Q: The target is NTF2-related export protein 1: MASVDFKTYVGQACRAAEEFVNVYYSTMDKRRRLLSRLYMGTATLVWNGNAVSGQESLSEFFEMLPSSEFQINVVDCQPVHDEATPSQTTVLVVICGTVKFEGNKQRDFNQNFILTAQASPSNTVWKIASDCFRFQDWAC

The starting minibinder is: MSEREYYRREGLRKFRIYVRALAQQRDSISRDILAKIFKGILKYFFRFYQEYFSDEEARQYFRDYVRAFRRLLRR

Predicted structure:
């Protein structure tokens, strides 16, 4: 069943991850209350060096942020497939772009996700296992 | 620039980006998970390098990056 060649598998996983990124930032900008649902229950976000763990804390954190307008400039993704768990796919996603939070100047940012995907009865479900966000000029 | 040199540079650029991203994640996920992800990335880049470079050249480039990443994980 896993006879799909290496490059084809990589391409499929990267397209799915890029689609997730589009959904993520659309959700962040337009449906902020739903954003924490894209995270695994055990996920940790490190936001400019500050750790936020767990669904409830993530939801509270995201709701405290001002309204945002994200623009994504570059997305790089690298699938990581563990042969011991062939039903799970891990993808490292690295994003660069700009964001304007209400009441603040537009800033450059970097974000990276560790995404995981598991099959469900109806489709593949992607969730964020780990997240690191920082403004470009933070902690250089 | 030759096609071979282009893909060498592109591979190294991506590798550096991913190693930095993993280093930023070291406070968020366990060392065991980081090591698994790094190993998976190495498999893809080693396979990429074999397509465009000799086995010895590929091993040399990846040896340096593996060593650097292992030092980062020890901190």
């Amino acid at each position: 069943m896993a006879s799909v060649d290496f490059k084809t598998y990589v391409g499929q996983a990267c397209r799915a991850a890029e689609e997730f990124v589009n959904v993520y930032y659309s959700t962040m900008d337009k449906r902020r209350r739903l954003l924490s649902r894209l995270y695994m229950g055990t996920a940790t976000l490190v936001w400019n060096g500050n750790a936020v763990s767990g669904q409830e804390s993530l939801s509270e954190f995201f709701e405290m942020l001002p309204s945002s307008e994200f623009q994504i400039n570059v997305v790089d993704c690298q699938p990581v497939h563990d042969e011991a768990t062939p039903s799970q796919t891990t993808v490292l996603v690295v994003i660069c772009g700009t964001v304007k939070f209400e009441g603040n100047k537009q800033r450059d940012f970097n974000q990276n996700f560790i995404l995981t995907a598991q099959a469900s009865p109806s489709n593949t479900v992607w969730k964020i296992a780990s997240d690191c966000f920082r403004f470009q000029d933070w902690a250089c | 620039m030759s096609e071979r040199e282009y893909y060498r540079r592109e591979g190294l650029r991506k590798f550096r980006i991913y190693v930095r991203a993993l280093a930023q994640q070291r406070d968020s996920i366990s060392r065991d998970i980081l090591a698994k992800i790094f190993k998976g990335i190495l498999k893809y880049f080693f396979r990429f390098y074999q397509e465009y470079f000799s086995d010895e050249e590929a091993r040399q480039y990846f040896r340096d990056y593996v060593r650097a990443f292992r030092r980062l994980l020890r901190r």

A: All structures and outcomes here come from computational predictions of the interface, not from measurements.

Q: Would the binder mutations S28D and F45E help or hurt the interaction?

A: They are predicted to hurt it badly. The binder's loop residue Ser28 rests against target Thr44, while Phe45 in helix 2 grazes target Gln78. With both acidic, the binder cannot be placed reliably. Burying charge may be the cost, but neither mutation can be singled out.

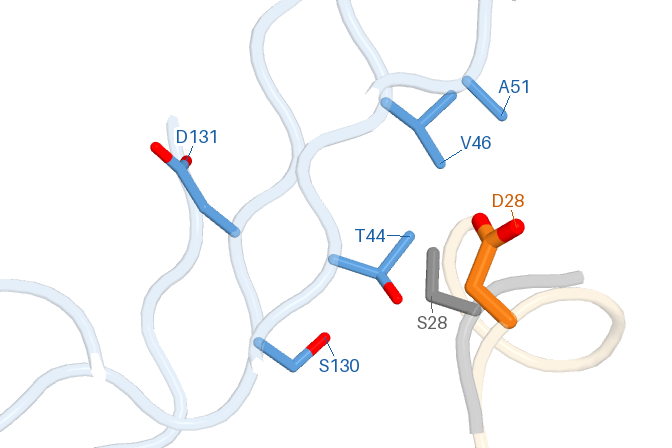
S28D is shown near target Thr44 and Ser130, with the old side chain gray, the new one orange and target residues blue. Throughout, dashed lines are the polar contacts of just the one model drawn; only those that persist from model to model count as bonds in the text.

Q: Should I prioritize I37G with R47Y?

A: No, predicted binding falls sharply. In binder helix 2, Ile37 lies against target Val80 and Ile114, and Arg47 against target Phe6. The variant has no dependable pose. Glycine removes a hydrophobic side chain and tends to loosen helices, which may contribute.

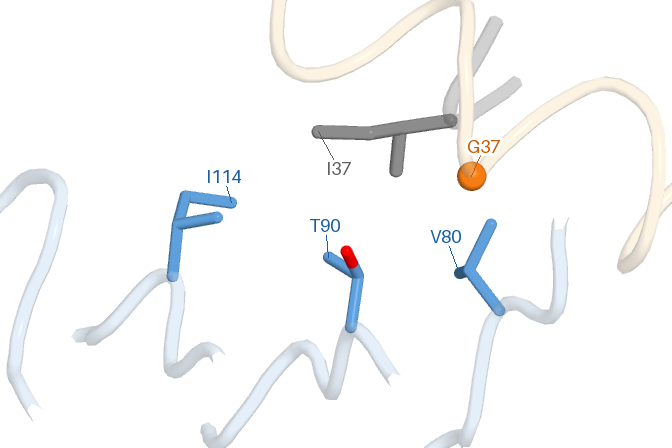
I37G is overlaid on the earlier pose beside target Val80, Thr90 and Ile114.

Q: Do F45L and E51Y weaken or strengthen the binder's grip?

A: They greatly weaken the modelled grip. Leucine shrinks the side chain near target Gln78, and tyrosine cannot reproduce the salt bridge from binder loop residue Glu51 to target Lys7. Either could matter, but the new contacts are too uncertain to read.

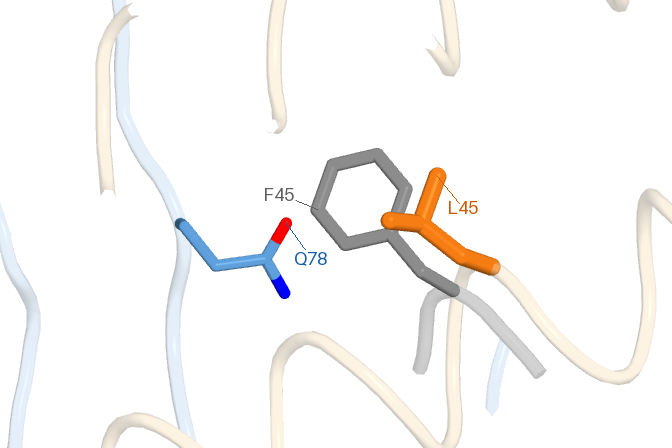
F45L is shown beside target Gln78.

Q: Would dropping S28Q with I29K from the panel mean missing a better binder?

A: No, expected binding declines steeply, leaving the start as the baseline. These binder loop positions lie by target Thr44, Ile114 and Ser130. Longer polar side chains may fit poorly there, though no trustworthy pose emerges to show it.

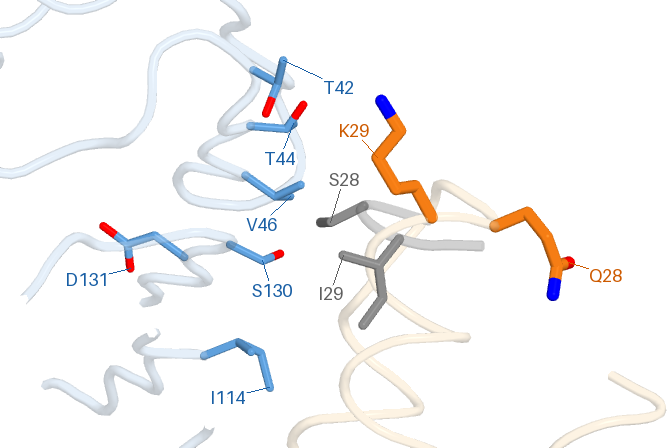
S28Q and I29K are overlaid on the earlier pose near target Thr44, Ile114 and Ser130.

Q: Verdict on I37L with Y44L?

A: Beneficial in the prediction, and both enter the baseline. Binder Leu37 only brushes target Val80, Ile114 and their neighbours. Leu44 keeps the tyrosine's contacts with target Phe6 and Pro79, trading Val10 and Gln78 for Val80 and His81. Binder Ile41 also reaches target Leu92, suggesting that the pair seats helix 2 better.

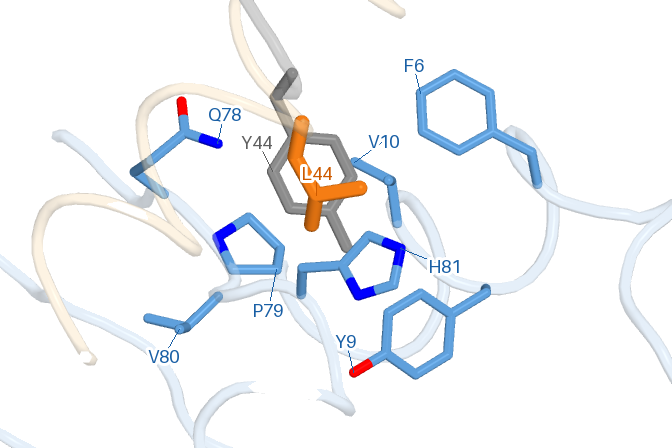
Y44L is shown among target Phe6, Val10, Pro79, Val80 and His81.

Q: If S28Q and I29T were made, would binding suffer?

A: Yes, predicted binding would suffer severely. Binder Ser28 now hydrogen-bonds to target Ser130 besides touching Thr44, and binder Ile29 leans on that same serine. The variant has no reliable placement, perhaps because this loop depends on serine's short reach.

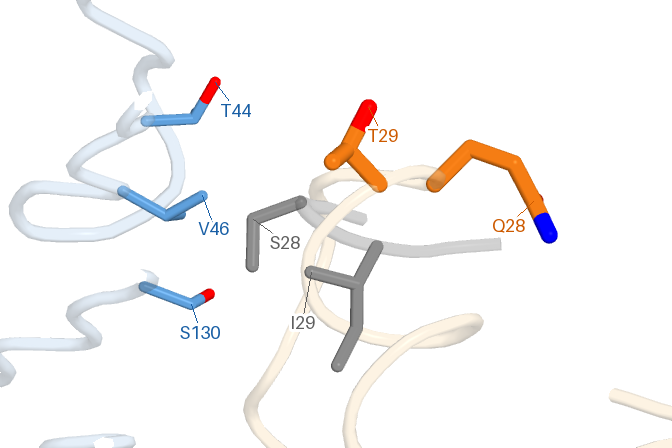
S28Q and I29T are overlaid on the earlier pose near target Thr44, Val46 and Ser130.

Q: Would S28D with K43M help or hurt?

A: It would hurt greatly, by the prediction. Binder Asp28 still touches target Thr44 but loses the Ser130 hydrogen bond. In helix 2, Met43 keeps the lysine's contact with target His81 but, being uncharged, forfeits the salt bridge to Glu83. Both polar losses plausibly count.

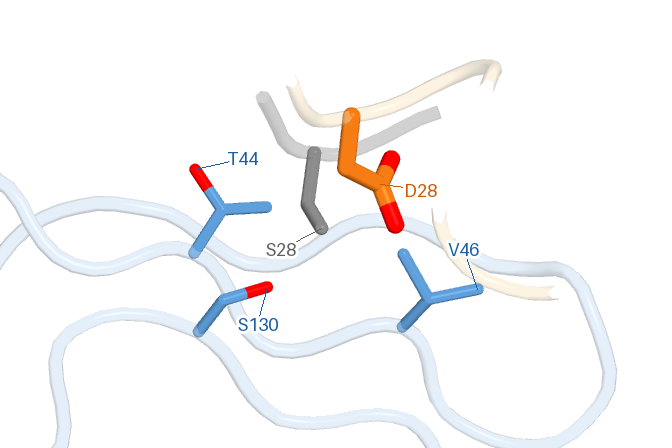
S28D is shown with target Thr44, Val46 and Ser130.

Q: Should L22I with R47F be a priority?

A: No, computed binding drops a long way. In binder helix 1, position 22 swaps a glancing contact with target Ile114 for one with Leu92. Phe47 keeps target Phe6 and adds Ser3. Although salt bridges form elsewhere, binder Ser28 and Gly40 lose their hydrogen bonds to target Ser130 and His81, which may outweigh the gains.

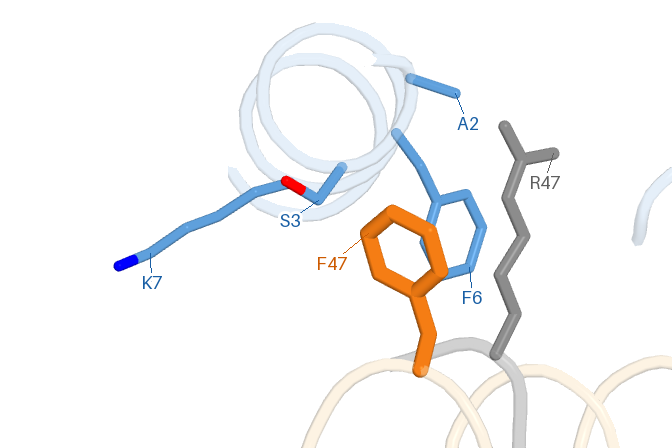
R47F is shown near target Ser3, Phe6 and Lys7.

Q: Does Q25R with L37M tighten or loosen the grip?

A: It loosens the predicted grip drastically. In binder helix 1, Arg25 retains glutamine's hydrogen bonds to target Asn112 and Ser130 and reaches Cys132. Met37 sits closer than leucine against target Val80 and Ile114. However, binder Ser28 loses both target Thr44 and Ser130, so the longer side chains may displace the loop.

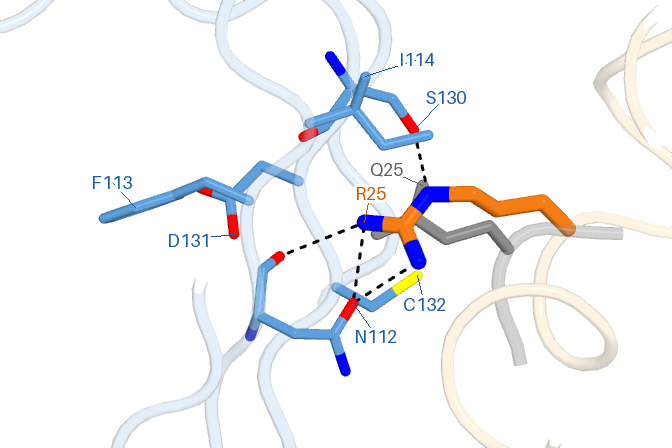
Q25R is shown with target Asn112, Ser130 and Cys132.

Q: What is the verdict on L44N with F48Y?

A: The computed effect is beneficial, making this the baseline. Binder Asn44 gives up leucine's contact with target Val80 but stays against Phe6 and His81, and its amide hydrogen-bonds to the Pro79 backbone. Further along helix 2, Tyr48 keeps target Phe6 and Lys7 and adds Val10. Either gain could explain the improvement.

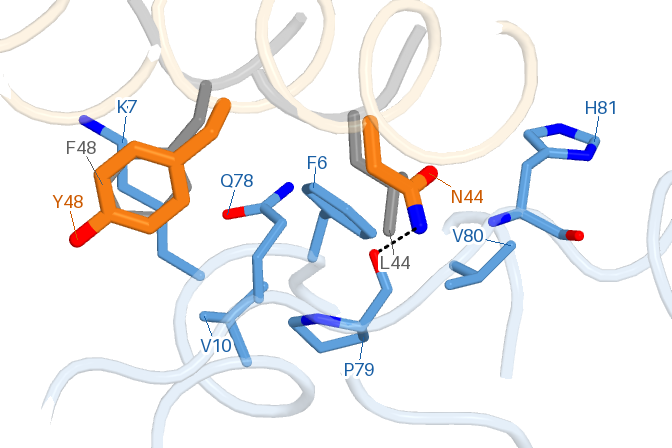
L44N and F48Y are shown with target Phe6, Lys7, Val10, Pro79 and His81.

Q: Would binding suffer with F15L and R59E?

A: No, it is predicted to improve, and both join the baseline. Binder positions 15, in helix 1, and 59, in helix 3, make no lasting target contact before or after. The contacts do not explain this gain.

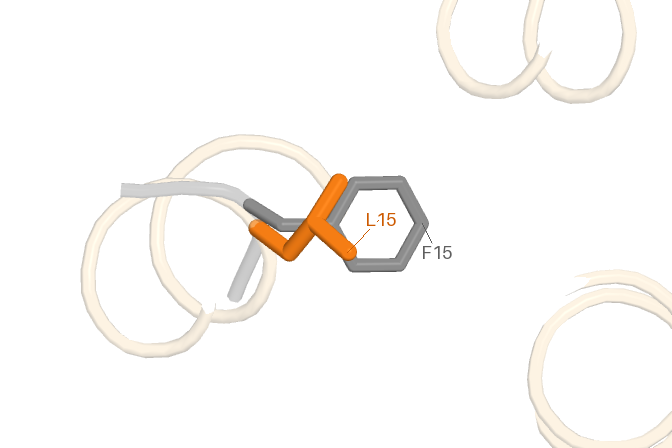
F15L is shown with no target residue close enough to draw.

Q: If I skip K36R with R71E, do I miss a better binder?

A: No, modelled binding is about the same, so the baseline stands. In binder helix 2, Arg36 settles against target Ala84, which lysine only skims. Position 71, in helix 3, has no stable target contact with either charge.

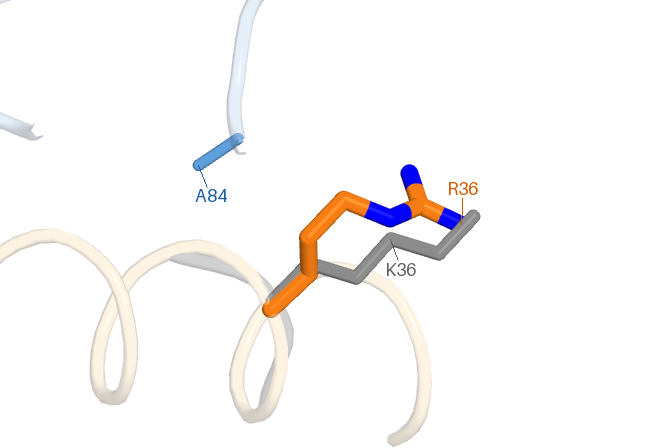
K36R is shown beside target Ala84.

Q: Would S28L with I29S help or hurt?

A: The pair is expected to hurt. Binder Leu28 touches target Val46 as well as Thr44, but its side chain cannot hydrogen-bond to Ser130. Binder Ser29 loses isoleucine's contact with that serine, and Gln25 loses its bond to the target Asn112 backbone. The added hydrophobic contact apparently cannot compensate.

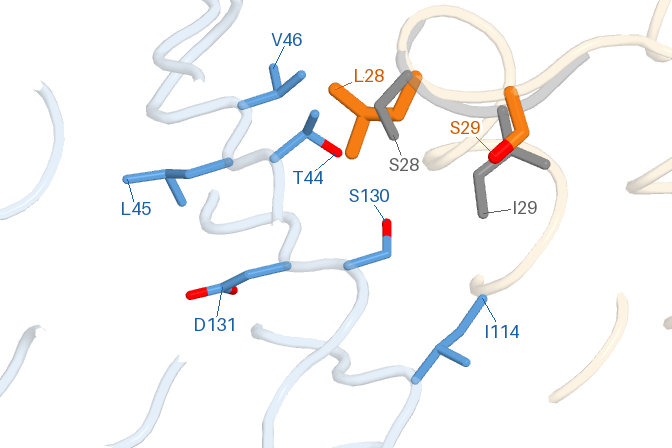
S28L and I29S are shown near target Thr44, Val46 and Ser130.

Q: Should I prioritize I17M with N44I?

A: There is no particular reason to, as predicted binding hardly moves. In binder helix 1, Met17 keeps target Val94 and adds Asp76. Ile44 replaces the hydrogen bond to target Pro79 with packing against Pro79 and Val80. The changes may balance, and neither is kept.

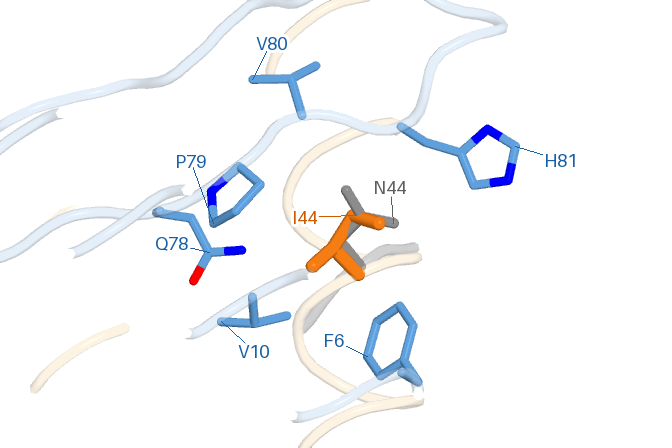
N44I is shown among target Phe6, Pro79, Val80 and His81.

Q: Do Y18F and A21Q weaken or strengthen the grip?

A: Neither: the computed grip is essentially unchanged, and the baseline stays. In binder helix 1, Phe18 loses tyrosine's hydrogen bond to target Asp76 but adds contact with Cys77 and Val94. Gln21 keeps alanine's contacts and adds a hydrogen bond to target Asn112, possibly an even trade.

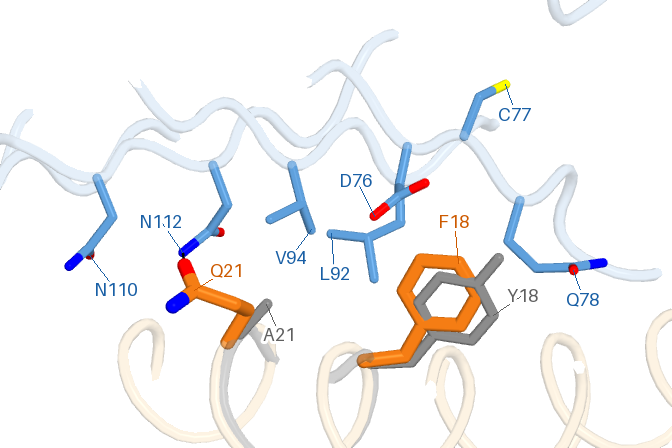
Y18F and A21Q are shown with target Asp76, Leu92, Val94 and Asn112.

Q: Would leaving out Y18Q with R47Q cost me a better binder?

A: No, it is predicted to bind about as well. Binder Gln18 preserves the hydrogen bond to target Asp76 and contacts with Gln78 and Leu92, while Gln47 still meets target Phe6. Neither the ring nor the charge seems essential here.

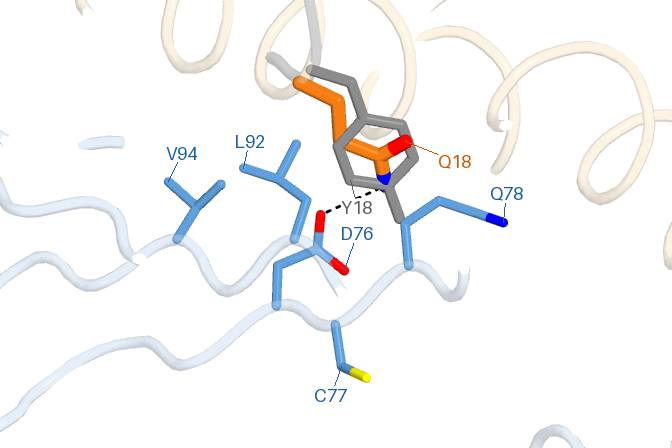
Y18Q is shown near target Asp76, Gln78 and Leu92.

Q: Which design comes out best overall?

A: The baseline from round 11, carrying F15L, I37L, Y44N, F48Y and R59E. It is predicted to bind far better than the start, with a confidently modelled interface.

Its sequence is: MSEREYYRREGLRKLRIYVRALAQQRDSISRDILAKLFKGILKNFFRYYQEYFSDEEAEQYFRDYVRAFRRLLRR

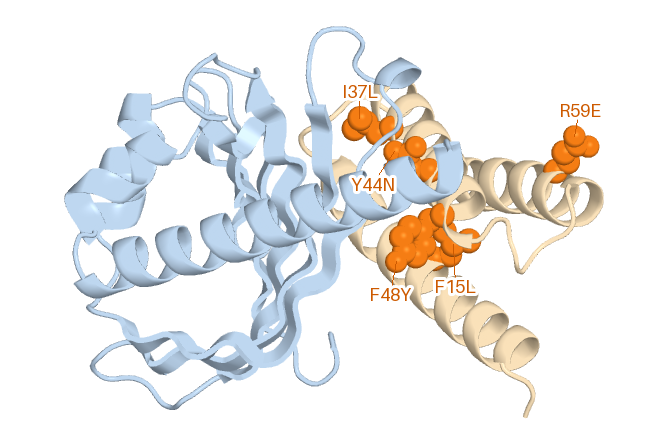
The final complex shows the target in pale blue, the binder in pale orange and side chains that differ from the start as orange spheres.

Q: What does this target want from a binder?

A: The predictions favor two helices and a closely fitted loop. In binder helix 1, Ile17 and Ala21 cover target Val94, while the amides of Gln24 and Gln25 hydrogen-bond to target Asn112. Position 18 accepts tyrosine, phenylalanine or glutamine in the pairs tried. The loop does best with small, polar Ser28 and hydrophobic Ile29 against target Ser130.

In helix 2, they favor Gly40 bonding to the target His81 backbone, hydrophobic Ile41 against target Val80 and Leu92, and positive Lys43 by target Glu83. Medium-sized residues suit position 44, with aromatic Tyr48 alongside, both covering target Phe6.

They disfavor replacing binder Ser28, which fares worse in every pairing, and changes elsewhere that break its hydrogen bond. Variants with glycine at 37 or without Phe45 also do poorly. Because every round changes two residues, these preferences remain inferences.